# Minibinder variants against methylated-DNA-[protein]-cysteine S-methyltransferase

The target was methylated-DNA-[protein]-cysteine S-methyltransferase from the Terrabacteria group.

Target sequence: MPAAPDFAARVYAVVARVPPGRVTTYGRVARAIGDPRGARMVGWALASVVPGSDIPCHRVVNRVGLLSGGWHFGHPDVMRDLLVGEDVPFADEYRVDLDACVWDPWEDDDSAEGPPRDAGVVLDAM

Starting binder: QEEEEEIIVKILNALTEMIFRLGTKIYRILRSLAPHSQFLLQLFSKFVFKILIYIEDAVEAIEEEEEDDDDDDQ

Predicted starting complex, target first:
């Protein structure tokens, strides 16, 4: 798994970088791994994370800040409690204030892990 | 026209929130009716998640067609 460029492994690598107190979205993760159409696949990859993993799946929300992934934790209260414990601002009971806490998985230099940009088309899996 | 796509995205976002809220109400009912229903609650929660992420993918597909430098500036 770690040797081959696996879709799920790339999702986990990006999500692992989300700092506490910030969130990102399924679409932003998909774009960071080079597949802007893969938001659903990102959601499925995060749903496949084993319990007890260090992957902060609770920091990934939908495009309007709704805790859609909370249902995979059993109930959205679980995800909400984790985010509240990290001081993530909320606009509604189960919707974070994205404008206040969104984290972009790539920025100019440090998000790409320094690979050649021509390799950015590496993902044609889907 | 792009007007139809904007309307569809707004409808899908509203549908997502409505399904989420309905899910919380139904979950509470299921938990109260069957206190030994962890399997049922897990099935229901997975079902809600699948619907929500499917809608998320549909919205992303619509916005991908018009995506440019403004990729999320509402």
């Amino acid at each position: 798994m770690p040797a081959a460029p696996d879709f799920a492994a790339r999702v986990y690598a990006v999500v692992a970088r989300v700092p506490p107190g910030r969130v990102t979205t399924y679409g932003r993760v998909a774009r960071a791994i080079g597949d802007p159409r893969g938001a659903r696949m990102v959601g499925w990859a995060l749903a496949s994370v084993v319990p007890g993993s260090d992957i902060p799946c609770h920091r990934v929300v939908n495009r309007v800040g709704l805790l859609s992934g909370g249902w995979h934790f059993g109930h959205p209260d679980v995800m909400r409690d984790l985010l509240v414990g990290e001081d993530v601002p909320f606009a509604d009971e189960y919707r974070v204030d994205l404008d206040a806490c969104v984290w972009d998985p790539w920025e100019d230099d440090d998000s790409a892990e320094g690979p050649p940009r021509d390799a950015g088309v590496v993902l044609d899996a889907m | 026209q792009e007007e139809e796509e904007e309307i569809i995205v707004k409808i899908l976002n509203a549908l997502t929130e409505m399904i989420f809220r309905l899910g919380t109400k139904i979950y509470r009912i299921l938990r109260s009716l069957a206190p030994h229903s962890q399997f049922l609650l897990q099935l229901f929660s997975k079902f809600v998640f699948k619907i929500l992420i499917y809608i998320e993918d549909a919205v992303e597909a619509i916005e991908e067609e018009e995506e440019d430098d403004d990729d999320d500036d509402q």

All structures were modelled, and all effects on binding were predicted from those models rather than measured.

## Around target R63 and R40

Once N13->E and V59->A were adopted, the binder was predicted to bind more tightly. In binder helix 1, N13 had only grazed target R63 and V64; glutamate lay against both and formed a salt bridge with R63. In helix 2, A59 kept valine's contact with that arginine. The charge pair was a plausible, though not isolated, cause. This variant became the baseline.

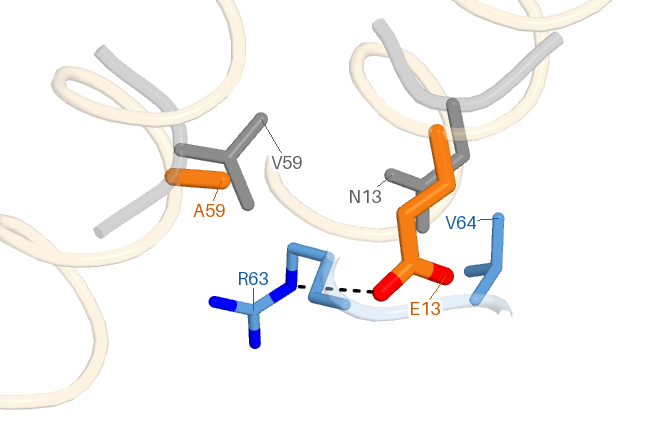
N13->E and V59->A beside target R63 and V64, with old side chains gray, new ones orange and target residues blue. These views use one predicted model apiece and draw its polar contacts as dashes; the text counts only contacts that most of the models share.

With I53->M, Y54->D and E65->D in place, the binder roughly matched the baseline in predicted binding. Methionine met target Y26 and G43 as isoleucine had. D54 turned a faint contact with target R40 into a salt bridge, while D65 lost a slight touch on target R37. None was carried forward.

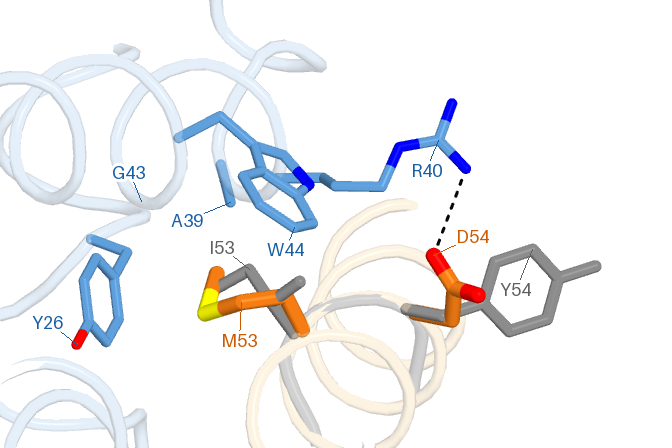
I53->M and Y54->D with target Y26, A39, R40, G43 and W44.

With V48->I, A59->G and E63->D, the modelled complex seemed more loosely bound. I48 still met target W71, and D63 still paired with target R63. G59 traded side-chain packing for a backbone hydrogen bond to R63, and binder E56 lost target Y26. Glycine may have loosened the helix. The baseline stayed.

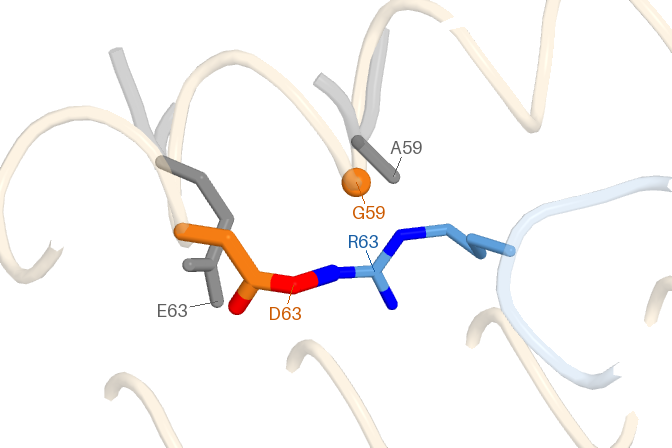
E63->D and A59->G beside target R63.

With T16->A, Y54->D and E65->D introduced, predicted affinity rose. A16, like threonine, only brushed target N62 and L66. D54 again bridged to target R40, D65 had no steady partner, and binder F49 gained target W44. The aspartates had brought no gain alongside I53->M, so helix-favoring alanine may have mattered, though its contacts did not show why. All three swaps were kept.

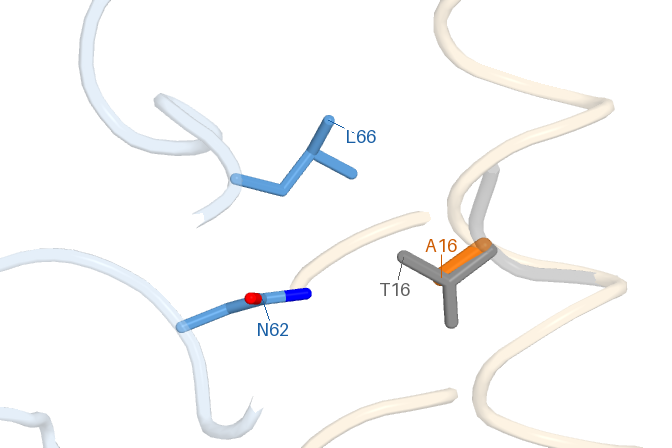
T16->A near target N62 and L66.

## The P36–R37 loop and the middle of helix 2

Once S37->D and E64->V were adopted, the binder was expected to hold the target more tightly. Binder loop position 37 made no lasting contact either way. At binder position 64, glutamate had rested on target P36, whereas valine covered both P36 and R37, whose ring and aliphatic stem can suit a nonpolar neighbor. Binder E60 also gained target G27. This became the baseline.

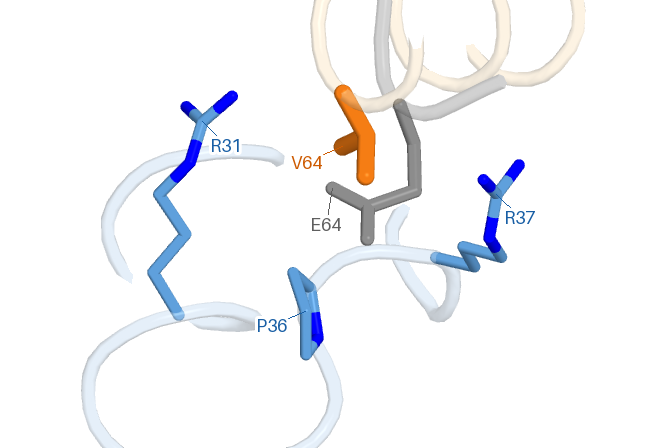
E64->V with target R31, P36 and R37.

With S45->K, I53->E and E56->Q in place, the binder fell far short of the baseline in predicted binding. No reliable pose emerged. Previously, S45 had touched target W71, I53 had nestled among target Y26, R40, G43 and W44, and E56 had hydrogen-bonded to the target's R63 backbone. Burying a charge at 53 was one possible cost. The variant was dropped.

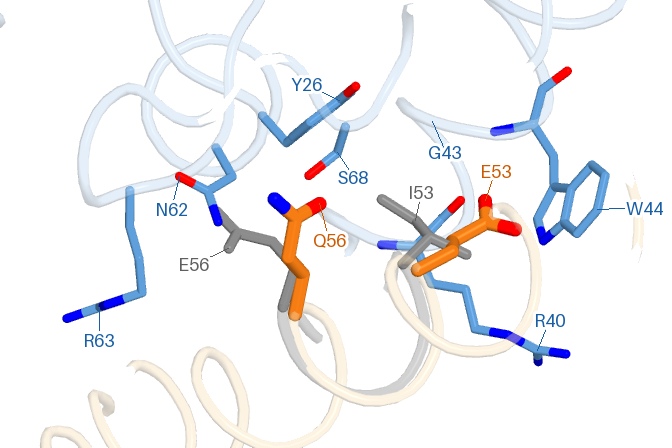
I53->E and E56->Q laid onto the baseline's pose, with target Y26, R40, G43, W44, N62, R63 and S68.

## Target W71 and the arginine-rich surface

With T24->D, D54->F and E63->V, the modelled complex seemed about as tightly bound. D24 kept threonine's contact with target W71 and added a hydrogen bond to target H75. F54 lay against target R40 in place of a salt bridge, and V63 gave up the bridge to target R63. Gains and losses may have cancelled, and the baseline stayed.

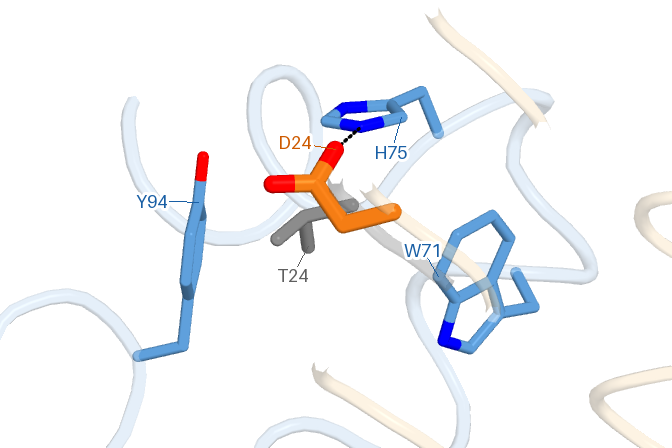
T24->D with target W71, H75 and Y94.

With V48->P, D54->S and D57->L introduced, predicted affinity fell steeply, and the binder could not be placed reliably. V48 had rested on target W71, while both aspartates had engaged target R40. Proline lacks the backbone NH that a helix needs, making it a likely contributor. The swaps were discarded.

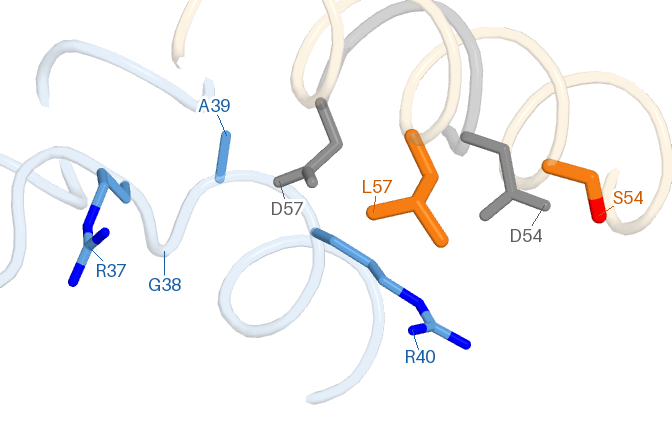
D57->L and D54->S with target R37, G38, A39 and R40.

Once K50->Y and E60->N were adopted for a variant, the binder was predicted to bind about as before. Y50 met target W44 as lysine had. N60 replaced salt bridges to target R31 and R63 with a hydrogen bond to R63, suggesting that those bridges were dispensable or compensated. Neither swap was kept.

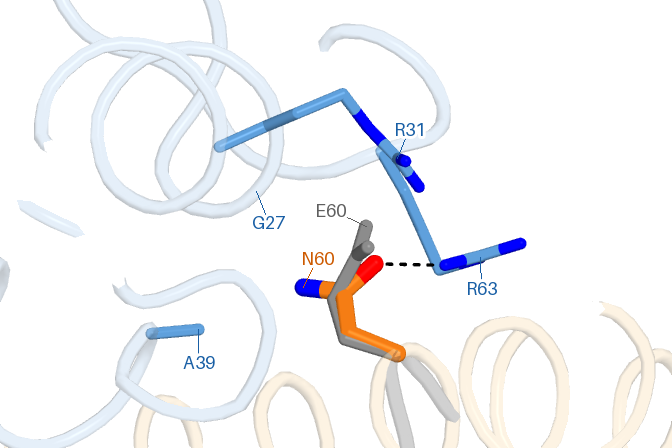
E60->N with target G27, R31, A39 and R63.

With T24->D, D57->G and D68->E in place, the binder outperformed the baseline in predicted binding. D24 again hydrogen-bonded to target H75, and the longer E68 reached a salt bridge with target R37. G57 gave up aspartate's hydrogen bond to the target's R40 backbone. Binder F49 left target S68 and gained A47 and W71, so removing a side chain may have let the helix resettle. All three entered the baseline.

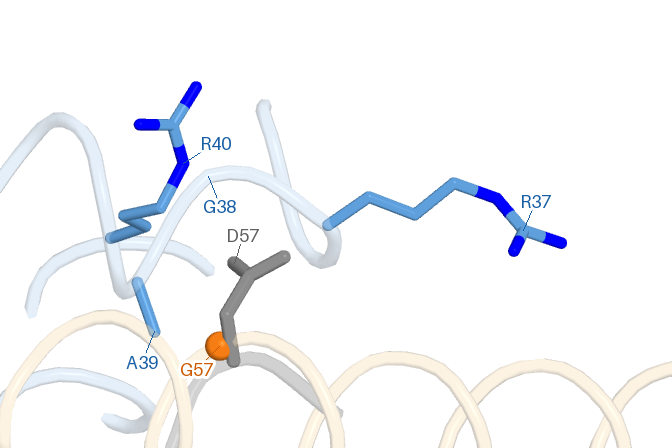
D57->G with target R37, G38, A39 and R40.

## Near target Y26, N62 and W44

With Y27->F and E56->R, the modelled complex seemed far more loosely bound. F27 kept tyrosine's contacts with target W71 and H75. R56 still touched target Y26 but lost N62 and the hydrogen bond to the R63 backbone, a bond that arginine's side chain cannot accept. Binder F49 also lost target G43, and I53 lost Y26. The baseline stayed.

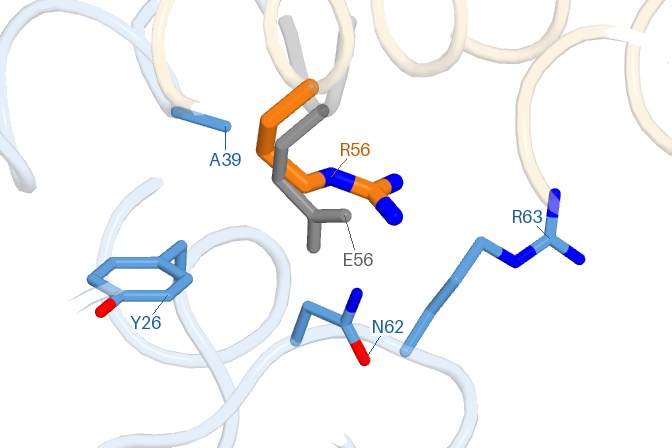
E56->R with target Y26, A39, N62 and R63.

With G23->A and I53->M introduced, predicted affinity held about steady. Alanine's methyl group firmed up a marginal contact with target W71. M53 kept target Y26, R40 and G43 but lost W44. A flexible nonpolar chain again seemed tolerable here, but neither swap was retained.

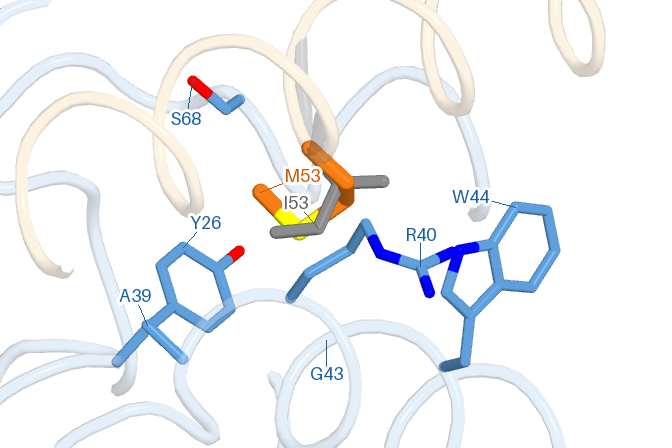
I53->M with target Y26, A39, R40, G43, W44 and S68.

Once G23->A, A61->T and E63->V were adopted for a variant, the binder was expected to bind much as before. A23 again met target W71, and T61 only skimmed target R37, like alanine. V63 again forfeited the salt bridge to target R63, which therefore looked nonessential. The baseline was unchanged.

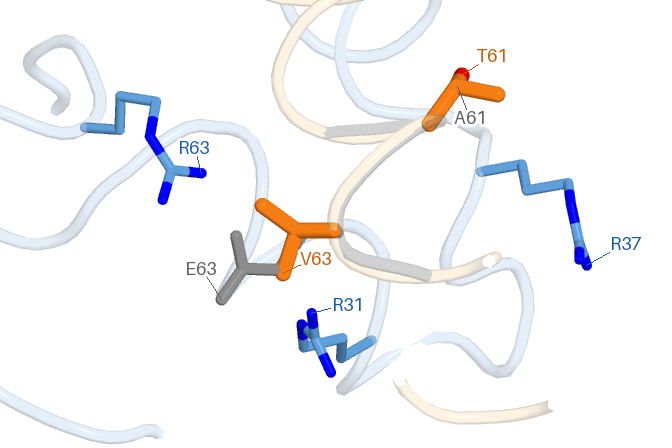
E63->V and A61->T with target R31, R37 and R63.

With A16->Y, E56->N and E68->K in place, the binder badly underperformed the baseline in predicted binding. Y16 made fuller contact with target N62, V64 and L66. N56 kept the backbone hydrogen bond to target R63 but lost Y26, and K68 lost the bridge to target R37. Crowding at 16, shorter reach at 56 or the reversed charge could each have contributed. None was kept.

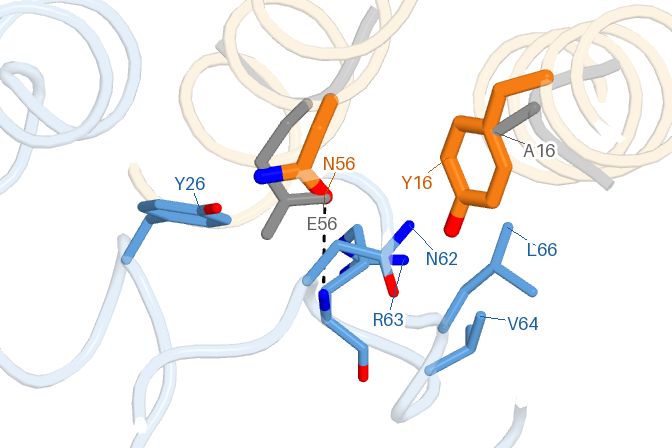
E56->N and A16->Y with target Y26, N62, R63, V64 and L66.

With K50->E and I53->F, the modelled complex seemed more loosely bound. E50 still touched target W44, but F53 left target R40 and W44 for S68 and G69. Binder E56 lost target Y26 and the R63 backbone, bonding instead to N62 and S68. The rigid ring may have displaced its neighbors. The baseline stayed.

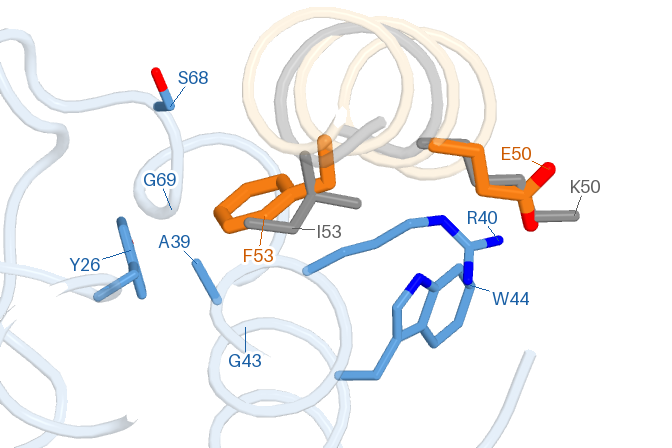
I53->F and K50->E with target Y26, A39, R40, G43, W44, S68 and G69.

## Along helix 2

With V48->A and E63->D introduced, predicted affinity was essentially unchanged. A48 still met target W71, and D63 kept the bridge to target R63. This hinted that V48->I or A59->G, rather than E63->D, had caused their shared variant's earlier decline. Neither new swap was carried forward.

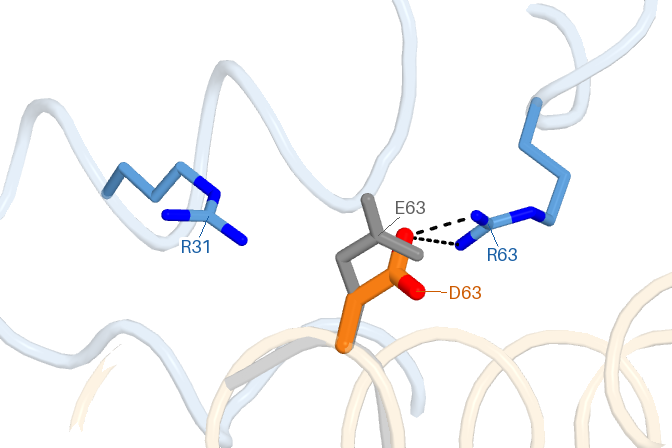
E63->D with target R31 and R63.

Once E56->Y and D65->Q were adopted for a variant, the binder was predicted to bind far more loosely. Y56 hydrogen-bonded to target N62 and lay against L66 and S68, abandoning Y26 and R63. Neutral Q65 lost the salt bridge that D65 had by then formed with target R37. The ring apparently could not take glutamate's place, and the variant was dropped.

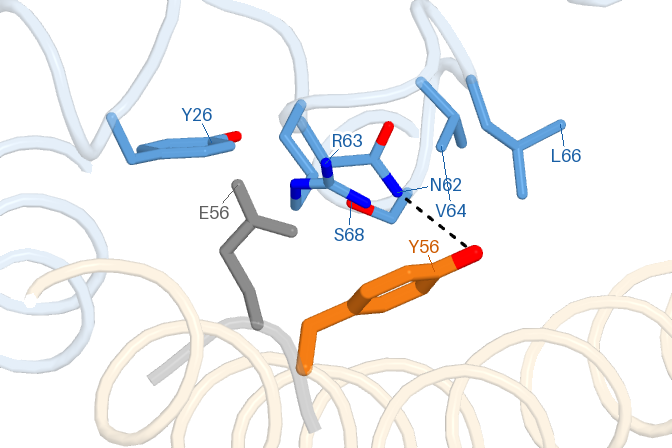
E56->Y with target Y26, N62, R63, V64, L66 and S68.

With S45->R, V48->G and A59->K in place, the binder trailed the baseline by a wide margin in predicted binding, with no dependable pose. S45 had hydrogen-bonded to the target's G74 backbone, V48 had met target W71, and A59 had met target R63. Bulk at 45, a glycine-weakened helix or lysine beside arginine might all have hurt. The baseline stayed.

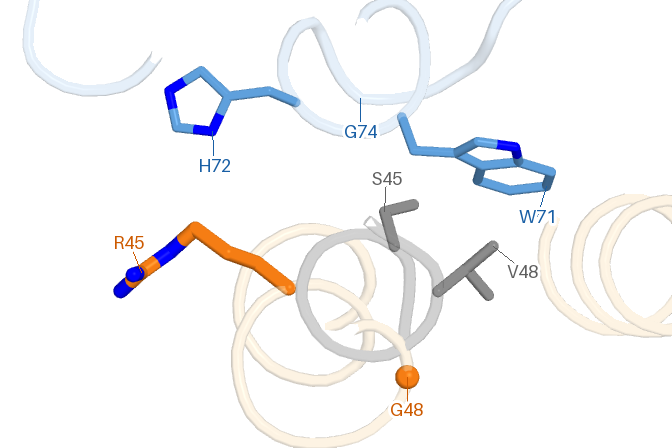
S45->R and V48->G laid onto the baseline's pose, with target W71, H72 and G74.

With L52->R, E56->D and A61->E, the modelled complex seemed far more loosely bound. R52 kept leucine's contact with target S68, adding a backbone hydrogen bond there and contact with Y26. D56 bonded to target N62 and S68 but lost Y26 and R63, suggesting that charge without glutamate's length was insufficient. E61 stayed marginal near target R37. None was kept.

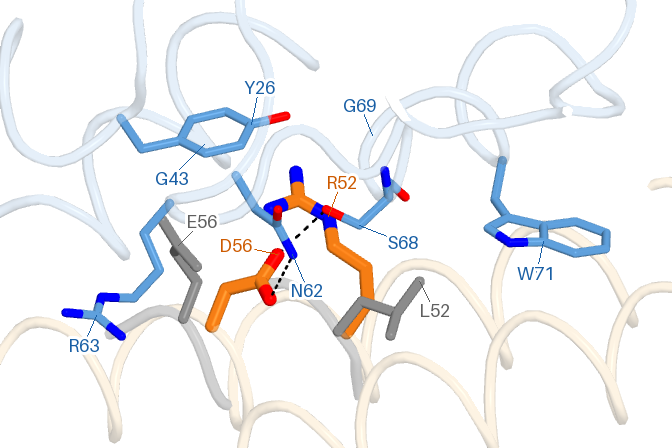
E56->D and L52->R with target Y26, G43, N62, R63, S68, G69 and W71.

## The whole interface

The best design carried N13->E, T16->A, T24->D, S37->D, Y54->D, D57->G, V59->A, E64->V, E65->D and D68->E. It was predicted to bind far better than the starting binder, with a confidently modelled interface.

Final binder: QEEEEEIIVKILEALAEMIFRLGDKIYRILRSLAPHDQFLLQLFSKFVFKILIDIEGAAEAIEVDEEEDDDDDQ

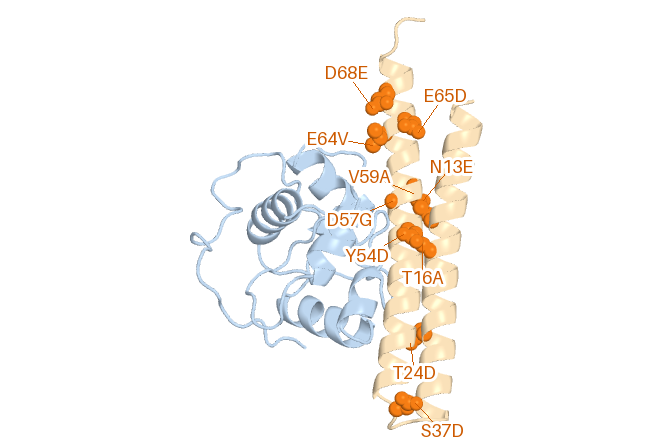
The final complex, with the target pale blue, the binder pale orange and side chains that differ from the start as orange spheres.

The predictions favored enclosing target W71 with the binder's aromatic F20, Y27 and F49, a small nonpolar residue at 48 and serine at 45, with D24 bonding to nearby target H75. Binder position 53 suited isoleucine or methionine against target Y26 and G43, and valine at 64 suited the target's P36–R37 loop.

Glutamate was favored at binder position 56, touching target Y26 and N62 while bonding to the R63 backbone. Every variant that replaced it was predicted to bind far worse, although each carried other swaps too.

Acidic binder residues at 13, 54, 60, 63, 65 and 68 complemented target R31, R37, R40 and R63, though several individual bridges appeared expendable. Small residues at 16, 57 and 59 accompanied predicted gains. With the caveat that swaps came in groups, the predictions argued against long basic side chains at 45, 52, 56, 59 or 68, aromatic rings at 16, 53 or 56, a charge at 53, proline or glycine at 48, and glycine at 59.